Researcher: The target is a ParB/Sulfiredoxin domain-containing protein from Erysipelotrichales, possibly one domain of it: MRIIKVDISQINYQYRDYDQNLYDSVMRIGFSFPIQLIIKDNKYLCLDGHKRLSVLQDILEKNPQYKRGSQVYVLIKNNDNIRSNDCWRGRNSH

The starting nanobody, numbered sequentially along its chain, is: QVQLQESGGGLVQAGGSLRLSCAVSGSSFRIRNADWYRQAPGKQRELVASLISNGNTNYADSVKGRFTITRDNAKNTVYLQMNSLKPEDTAVYYCHAELRPRDRPGSLSEYWGQGTQVTVSS

Folding the sequences together gives this model.
Amino acid sequence: MRIIKVDISQINYQYRDYDQNLYDSVMRIGFSFPIQLIIKDNKYLCLDGHKRLSVLQDILEKNPQYKRGSQVYVLIKNNDNIRSNDCWRGRNSH
Amino acid sequence: QVQLQESGGGLVQAGGSLRLSCAVSGSSFRIRNADWYRQAPGKQRELVASLISNGNTNYADSVKGRFTITRDNAKNTVYLQMNSLKPEDTAVYYCHAELRPRDRPGSLSEYWGQGTQVTVSS
Repeated sequence: MRIIKVDISQINYQYRDYDQNLYDSVMRIGFSFPIQLIIKDNKYLCLDGHKRLSVLQDILEKNPQYKRGSQVYVLIKNNDNIRSNDCWRGRNSH
Repeated sequence: QVQLQESGGGLVQAGGSLRLSCAVSGSSFRIRNADWYRQAPGKQRELVASLISNGNTNYADSVKGRFTITRDNAKNTVYLQMNSLKPEDTAVYYCHAELRPRDRPGSLSEYWGQGTQVTVSS
């Protein structure tokens, strides 16, 4: 099991809606557990953490000097049965 | 009310280039995810290019190396630069965007453009 630090700009995720509670939590304490990724075609594809990354993007857009910065811990998972569409597309916003 | 305004389509010779534009009306929304789709007569609509909120891009295999999706945040506009055009690129091209209200982080709504015709003659 490998945990590394990766800049959000290197992670392929889709922006998703989220509630104020998640925004407030990330603003105050950051991420409580790593973003889960796979490596496919030399890209980091987000499996779990799209909403937390969306929050971080909005925080950084409003305040580029956010104290926790733009790097996040990630856990790289095996991708044996996972397709890019499952990580990237196939979800509707509400 | 939000509208996606497409422009740049038309008739072009094979090997030529076109630049499609998709502008979000007003300044009350920010583009978070954007795509270009196309639909040729008698075929299903297909994804051509995607640009997600942090600037990462994906392309359909049939257009890789020839098409480039970009965004101008100041103009709230997404572009599709189409080079080395082929007759099989002939289709109606649709802009699709997921927009966030400027004053409500975490809110997201989906919009489609009306489409713009691209015709590539041999």

Modeller: All structures and binding effects here are computed, and none is measured.

Researcher: Binder Asn56, in CDR2, rests against target Asn12. Is binding gained or reduced with p.Asn56Thr?

Modeller: Greatly reduced, by prediction. The variant has no reliable placement on the target. Perhaps branched threonine fits this loop poorly.

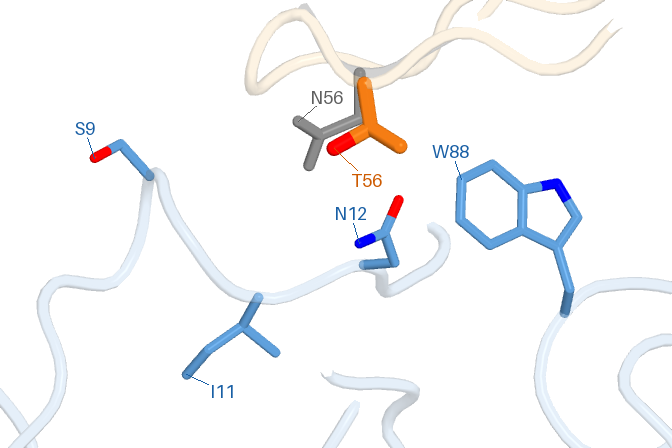
The p.Asn56Thr variant is overlaid on the earlier pose near target Ser9, Ile11, Asn12 and Trp88, with the old side chain gray, the new orange and target residues blue. These views use one predicted model apiece and draw its polar contacts as dashes; the description keeps to bonds found in a majority of the models.

Researcher: Binder Ser50, in CDR2, has no consistent contact. Does p.Ser50Thr damage the interface?

Modeller: No, predicted binding holds. Threonine reaches target Trp88, but one added methyl apparently offers too little. The starting design remains the incumbent.

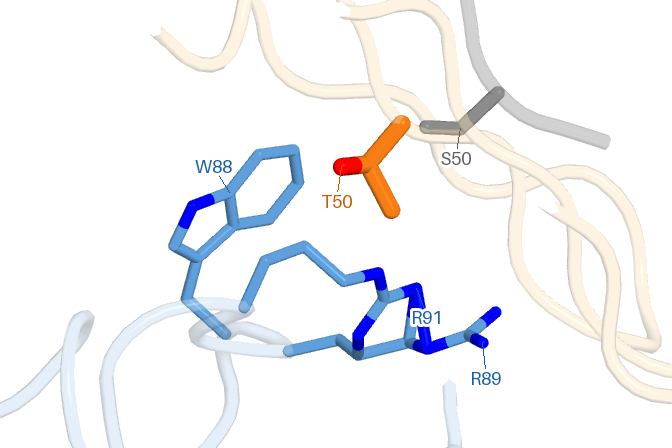
The p.Ser50Thr substitution is shown with target Trp88, Arg89 and Arg91.

Researcher: Any benefit from p.Asp35Tyr + p.Asn54Val + p.Leu108His? Asp35 in CDR1 lacks a stable contact. Asn54 in CDR2 hydrogen-bonds to the backbone of target Ile8 and Ile11 and touches Tyr13. Leu108 in CDR3 lies against target Tyr15 and Arg16.

Modeller: None, it's a predicted liability, and the pose is uncertain. Valine cannot make asparagine's side-chain hydrogen bonds, but any of these substitutions could be responsible.

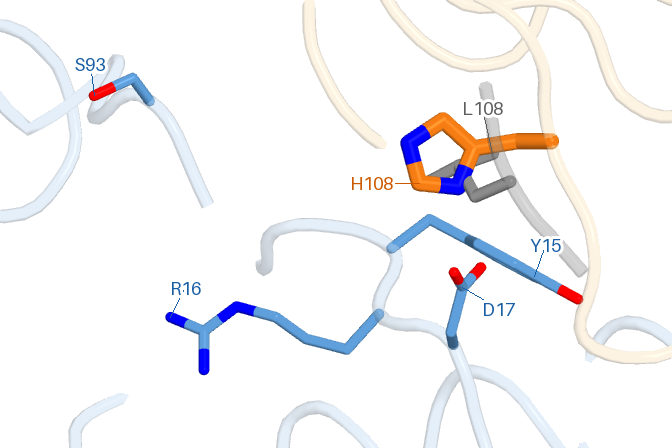
The p.Leu108His substitution is shown with target Tyr15, Arg16, Asp17 and Ser93.

Researcher: Binder Arg32, in CDR1, touches target Tyr15 and forms salt bridges with Asp58 and Glu61. Ser53 in CDR2 grazes target Tyr13, Tyr15 and Gln57. Is binding gained or reduced with p.Arg32Leu + p.Ser53Leu + p.Asn54Lys?

Modeller: Predicted binding is reduced, with no dependable pose. Larger side chains may crowd CDR2, though the effects can't be separated.

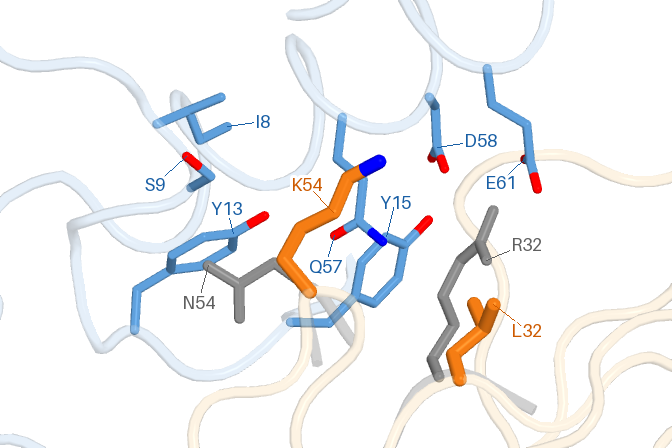
The variant with p.Asn54Lys and p.Arg32Leu is overlaid on the earlier pose near target Ile8, Tyr13, Tyr15, Asp58 and Glu61.

Researcher: Does p.Arg32Met alone, at that salt-bridging position, damage the interface?

Modeller: No, predicted binding improves greatly, making this the incumbent. Methionine keeps target Tyr15 without the salt bridges, and the pose shifts. Binder Asn33 now leans on target Gln14 and Tyr15, and framework Leu47 meets target Trp88 as binder Ile52 leaves it. A flexible, neutral side chain may let the nanobody seat better.

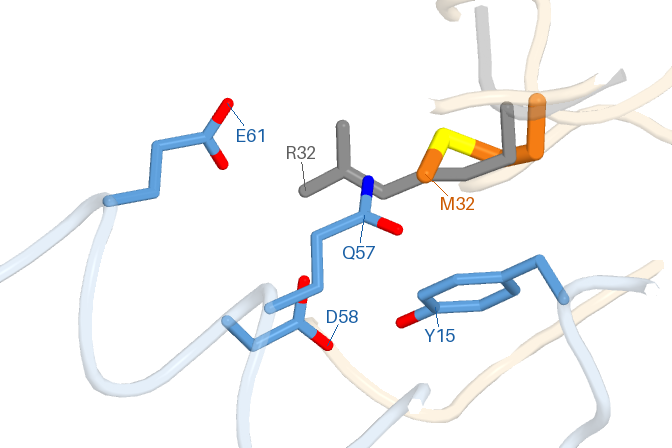
The p.Arg32Met substitution is shown with target Tyr15, Gln57, Asp58 and Glu61.

Researcher: Binder Ile52, in CDR2, sits against target Asn12 and Tyr13. Any benefit from p.Ile52Gln?

Modeller: Yes, a predicted benefit, and it is carried forward. Glutamine keeps those contacts and hydrogen-bonds to the backbone of target Tyr13 and Trp88. Binder Ser53 gains target Tyr15, and binder Asn56 bonds to the target's Ile11 backbone. Exposed backbone here probably suits an amide better than a hydrocarbon.

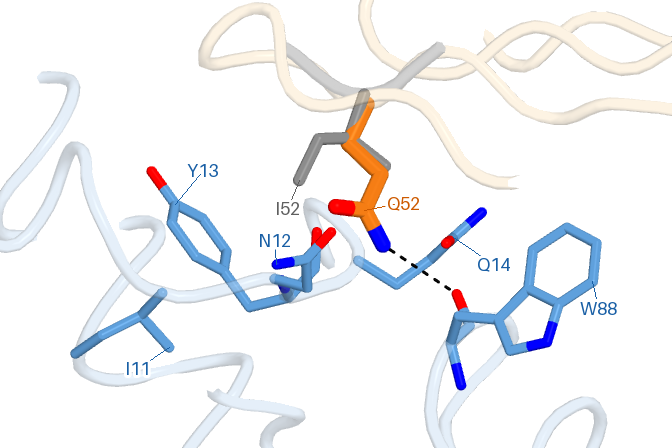
The p.Ile52Gln substitution is shown with target Asn12, Tyr13 and Trp88.

Researcher: Binder Asn58, in CDR2, hydrogen-bonds to target Asn12 and Lys43 and touches Trp88. Is binding gained or reduced with p.Asn58Tyr?

Modeller: Reduced, in the prediction. Tyrosine touches target Ser84 and Trp88, while binder Gln52 trades its packing against target Tyr13 for a bond to Asn12. The ring seemingly doesn't repay the hydrogen bonds lost at position 58.

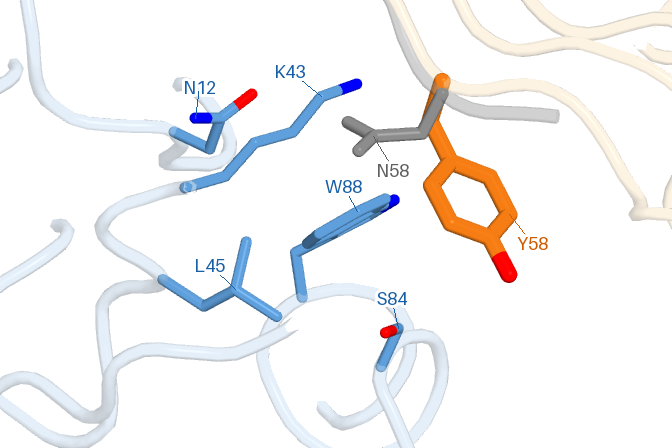
The p.Asn58Tyr substitution is shown with target Asn12, Lys43, Ser84 and Trp88.

Researcher: In CDR1, Arg30 forms a salt bridge with target Glu61, and Asn33 touches target Gln14 and Tyr15, bonding to the latter's backbone. Does p.Arg30Tyr + p.Asn33Ala + p.Asn58Met damage the interface?

Modeller: Yes, predicted binding suffers badly. Tyrosine only brushes target Glu61, alanine loses its grip, and methionine keeps just target Trp88. Binder Gln52 also lets go of target Tyr13. The combined loss of polar contacts is a plausible cause.

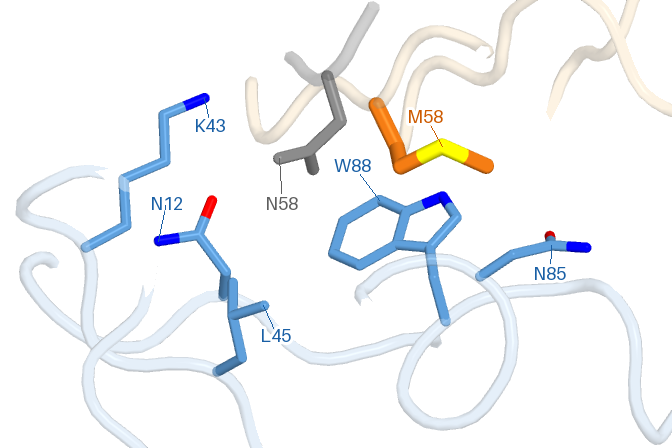
The p.Asn58Met substitution is shown with target Asn12, Lys43, Leu45 and Trp88.

Researcher: Any benefit from p.Met32Pro + p.Gln52Phe + p.Pro105Tyr? Met32 touches target Tyr15, Gln52 bonds to target backbone, and Pro105 in CDR3 rests on target Asp58.

Modeller: None, it's a large predicted liability. Proline keeps target Tyr15, phenylalanine spreads to target Gln14 and Leu45, and tyrosine adds target Glu61 and Lys62. But glutamine's hydrogen bonds vanish and neighboring CDR2 contacts rearrange. That, or proline constraining CDR1, may outweigh the added packing.

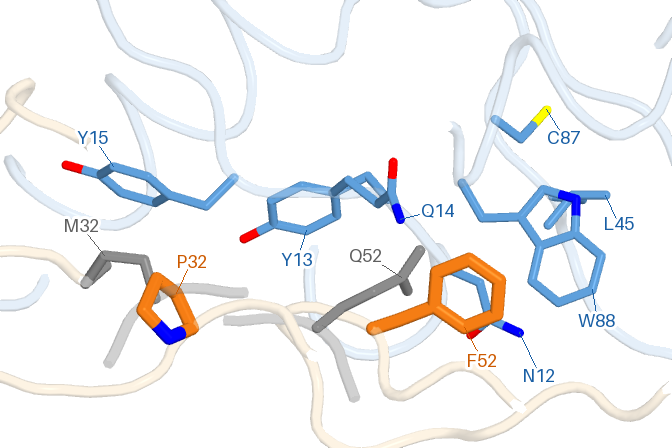
The p.Gln52Phe and p.Met32Pro substitutions are shown with target Asn12, Tyr13, Tyr15, Leu45 and Trp88.

Researcher: Is binding gained or reduced with p.Pro105Tyr alone, beside target Asp58?

Modeller: Neither, predicted binding is about unchanged, so the incumbent stays. Tyrosine touches target Asp58 and Lys62. Its neutrality suggests the previous loss involves position 32 or 52.

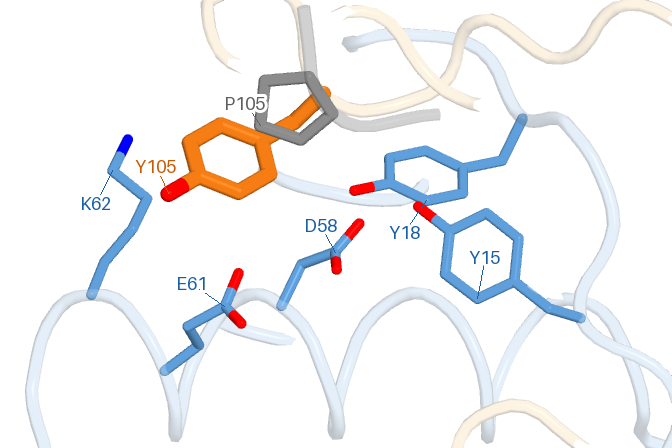
The p.Pro105Tyr substitution is shown with target Asp58, Glu61 and Lys62.

Researcher: Binder Asn33 holds the target's Tyr15 backbone. Does p.Asn33Glu damage the interface?

Modeller: Yes, predicted binding suffers severely, and no trustworthy pose emerges. Glutamate is longer, charged and unable to donate a side-chain hydrogen bond, which likely makes it a poor backbone partner.

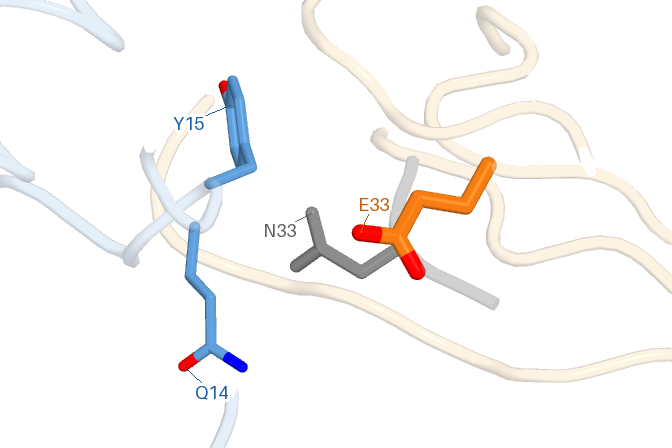
The p.Asn33Glu substitution is shown with target Gln14 and Tyr15.

Researcher: Any benefit from p.Asn54Arg + p.Asn58Thr + p.Pro105Val? These replace the partners of the target's Ile8 and Ile11 backbone, of its Asn12 and Lys43, and of its Asp58, respectively.

Modeller: None, predicted binding falls. Arginine touches target Tyr13 and Gln57, threonine keeps only target Trp88, and valine adds target Tyr18 and Tyr23. Both asparagines' hydrogen bonds go, as do those from binder Asn56 to the backbone of target Ser9 and Ile11. Disrupting that network may explain the loss.

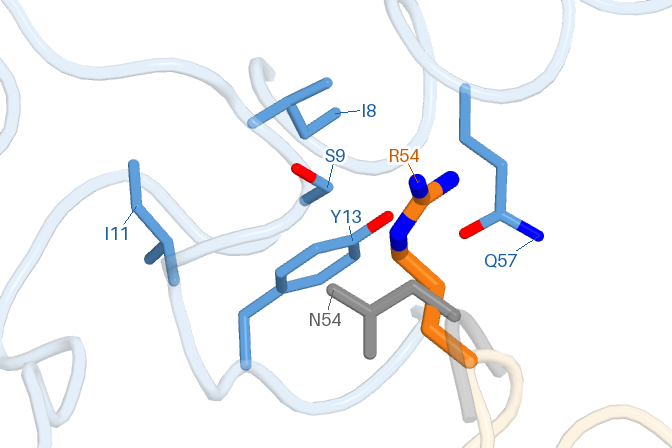
The p.Asn54Arg substitution is shown with target Ile8, Ile11, Tyr13 and Gln57.

Researcher: With binder Pro105 against target Asp58, is binding gained or reduced with p.Pro105Arg?

Modeller: Neither, by prediction. Arginine touches target Tyr23 and Asp58 without a salt bridge, and lies near the target's similarly charged Lys62. The position appears tolerant.

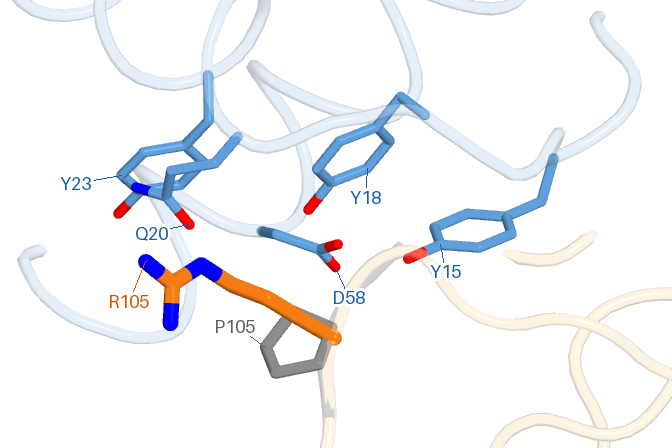
The p.Pro105Arg substitution is shown with target Tyr18, Tyr23 and Asp58.

Researcher: Binder Ser50 now touches target Trp88, Asn58 bonds to target Asn12 and Lys43, and Pro105 meets target Asp58. Does p.Ser50Trp + p.Asn58Met + p.Pro105Tyr damage the interface?

Modeller: No, predicted binding improves, and this becomes the incumbent. Tryptophan spans target Tyr13, Gln14, Trp88 and Arg89. Methionine lies along target Asn12, Lys43, Leu45 and Trp88, and tyrosine touches target Asp58 and Lys62. Binder Gln52 gains a bond to target Asn12. Since p.Pro105Tyr is neutral alone, I suspect that filling the space around target Trp88 repays the lost hydrogen bonds, but no substitution can be credited individually.

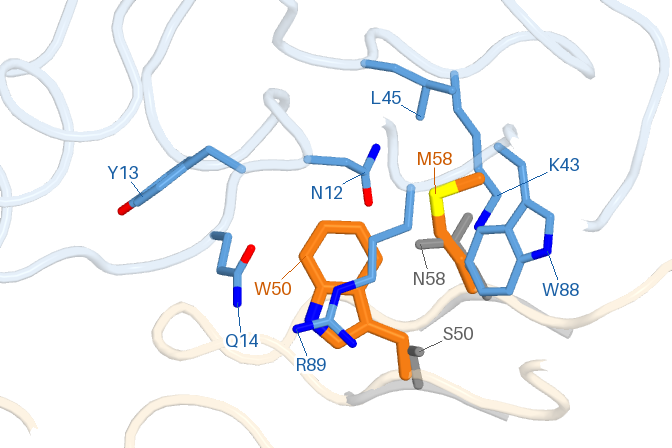
The p.Asn58Met and p.Ser50Trp substitutions are shown with target Tyr13, Lys43, Leu45, Trp88 and Arg89.

Researcher: Binder Asp35 now has a salt bridge to target Arg89. Any benefit from p.Asp35Arg?

Modeller: No predicted benefit or harm. Arginine touches target Gly90 and bonds to Gln14, which binder Glu98 releases. The exchange apparently balances out, so the salt bridge seems dispensable.

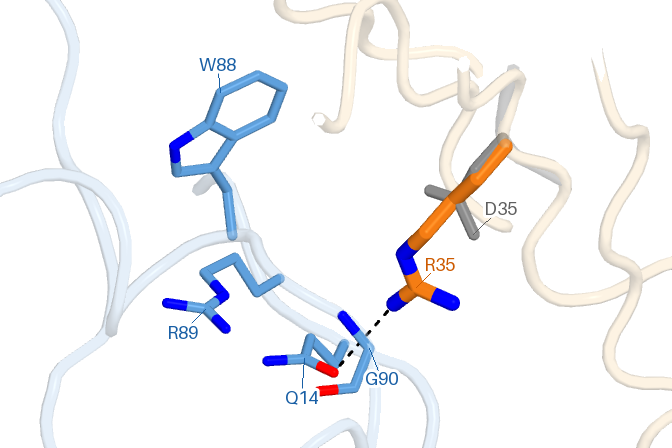
The p.Asp35Arg substitution is shown with target Gln14, Arg89 and Gly90.

Researcher: Binder Leu108 lies along target Tyr15, Arg16 and Asp17. Is binding gained or reduced with p.Leu108Tyr?

Modeller: Sharply reduced, in the model. Tyrosine touches the same residues, and binder Gly106 even gains a bond to target Tyr15, so the contacts don't explain the drop.

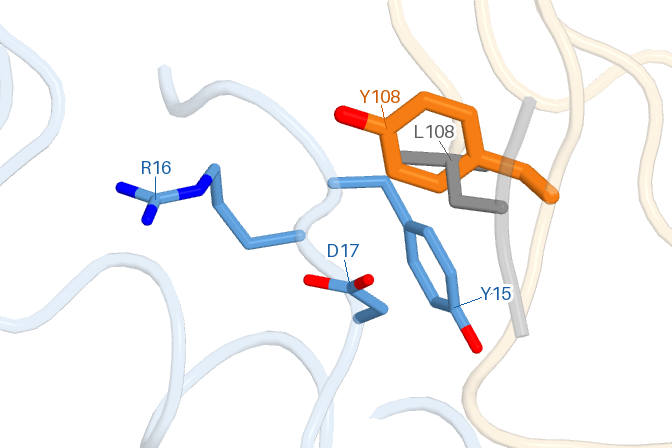
The p.Leu108Tyr substitution is shown with target Tyr15, Arg16 and Asp17.

Researcher: Binder Gly106, in CDR3, pairs backbone to backbone with target Tyr18. Does p.Gly106Gln damage the interface?

Modeller: No, predicted binding holds, and the incumbent stays. Glutamine rests against target Tyr18 and bonds to its backbone, perhaps standing in for the original link.

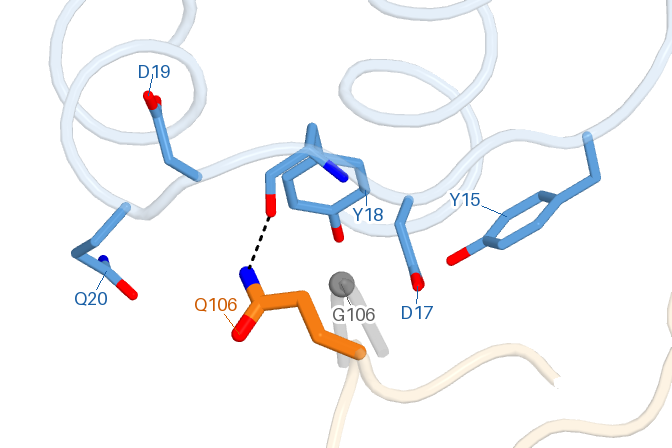
The p.Gly106Gln substitution is shown with target Tyr15, Asp17 and Tyr18.

Researcher: Any benefit from p.Asn33Ile + p.Asn56Ser + p.Gly106Tyr? The old residues bond to target backbone at Tyr15, at Ser9 and Ile11, and at Tyr18, respectively.

Modeller: None, it's a major predicted liability with an unresolved pose. The effects are entangled, though replacing either asparagine alone also fares very poorly.

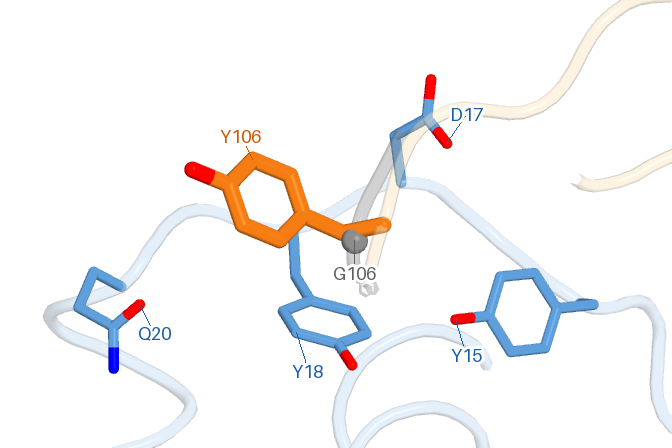
The p.Gly106Tyr substitution is shown with target Tyr15, Asp17, Tyr18 and Gln20.

Researcher: Binder Ser53 touches target Tyr15 and hydrogen-bonds to Gln57. Is binding gained or reduced with p.Ser53Asn?

Modeller: Predicted binding is greatly reduced. Asparagine keeps the bond to target Gln57 but loses Tyr15. Binder Trp50 also loses target Tyr13, and binder Gln52 its bond to target Asn12, though other contacts return. The larger side chain may nudge CDR2 out of place.

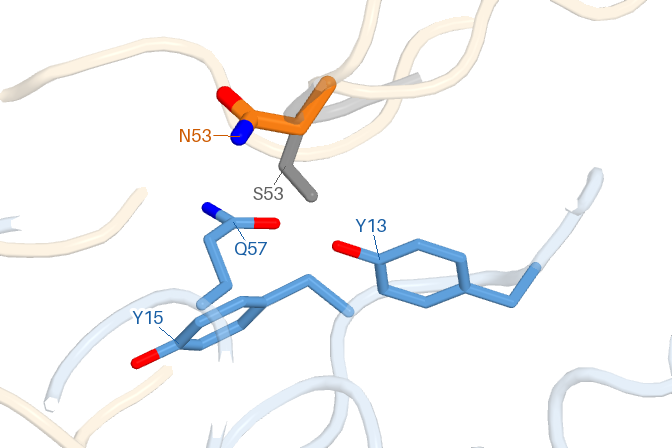
The p.Ser53Asn substitution is shown with target Tyr13, Tyr15 and Gln57.

Researcher: Which design is best overall?

Modeller: The incumbent, carrying p.Arg32Met + p.Ser50Trp + p.Ile52Gln + p.Asn58Met + p.Pro105Tyr. Its modelled interface is confident, and its predicted binding is far better than the starting design's: QVQLQESGGGLVQAGGSLRLSCAVSGSSFRIMNADWYRQAPGKQRELVAWLQSNGNTMYADSVKGRFTITRDNAKNTVYLQMNSLKPEDTAVYYCHAELRPRDRYGSLSEYWGQGTQVTVSS

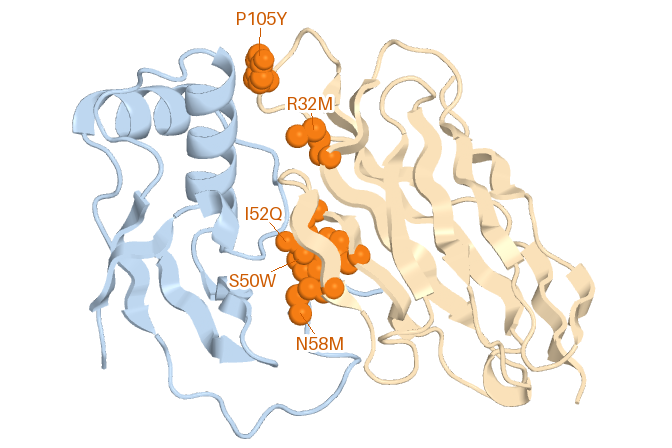
The whole final complex is shown with the target pale blue, the binder pale orange and the changed side chains as orange spheres.

Researcher: What does this target want from a binder?

Modeller: The predictions favor amides facing the target's backbone from Ser9 to Tyr15: asparagine at binder positions 33 and 56, probably at 54 too, and glutamine at 52. They favor methionine at 32 and leucine at 108 against target Tyr15, a small serine at 53, and tryptophan at 50 together with methionine at 58 around target Trp88. Binder positions 35, 105 and 106 tolerate some change without gain.

They disfavor glutamate at binder position 33, threonine at 56, enlarging 53, and tyrosine at 58 or 108. Salt bridges and extra contacts are poor guides by themselves, because fit and backbone hydrogen bonding appear to matter more.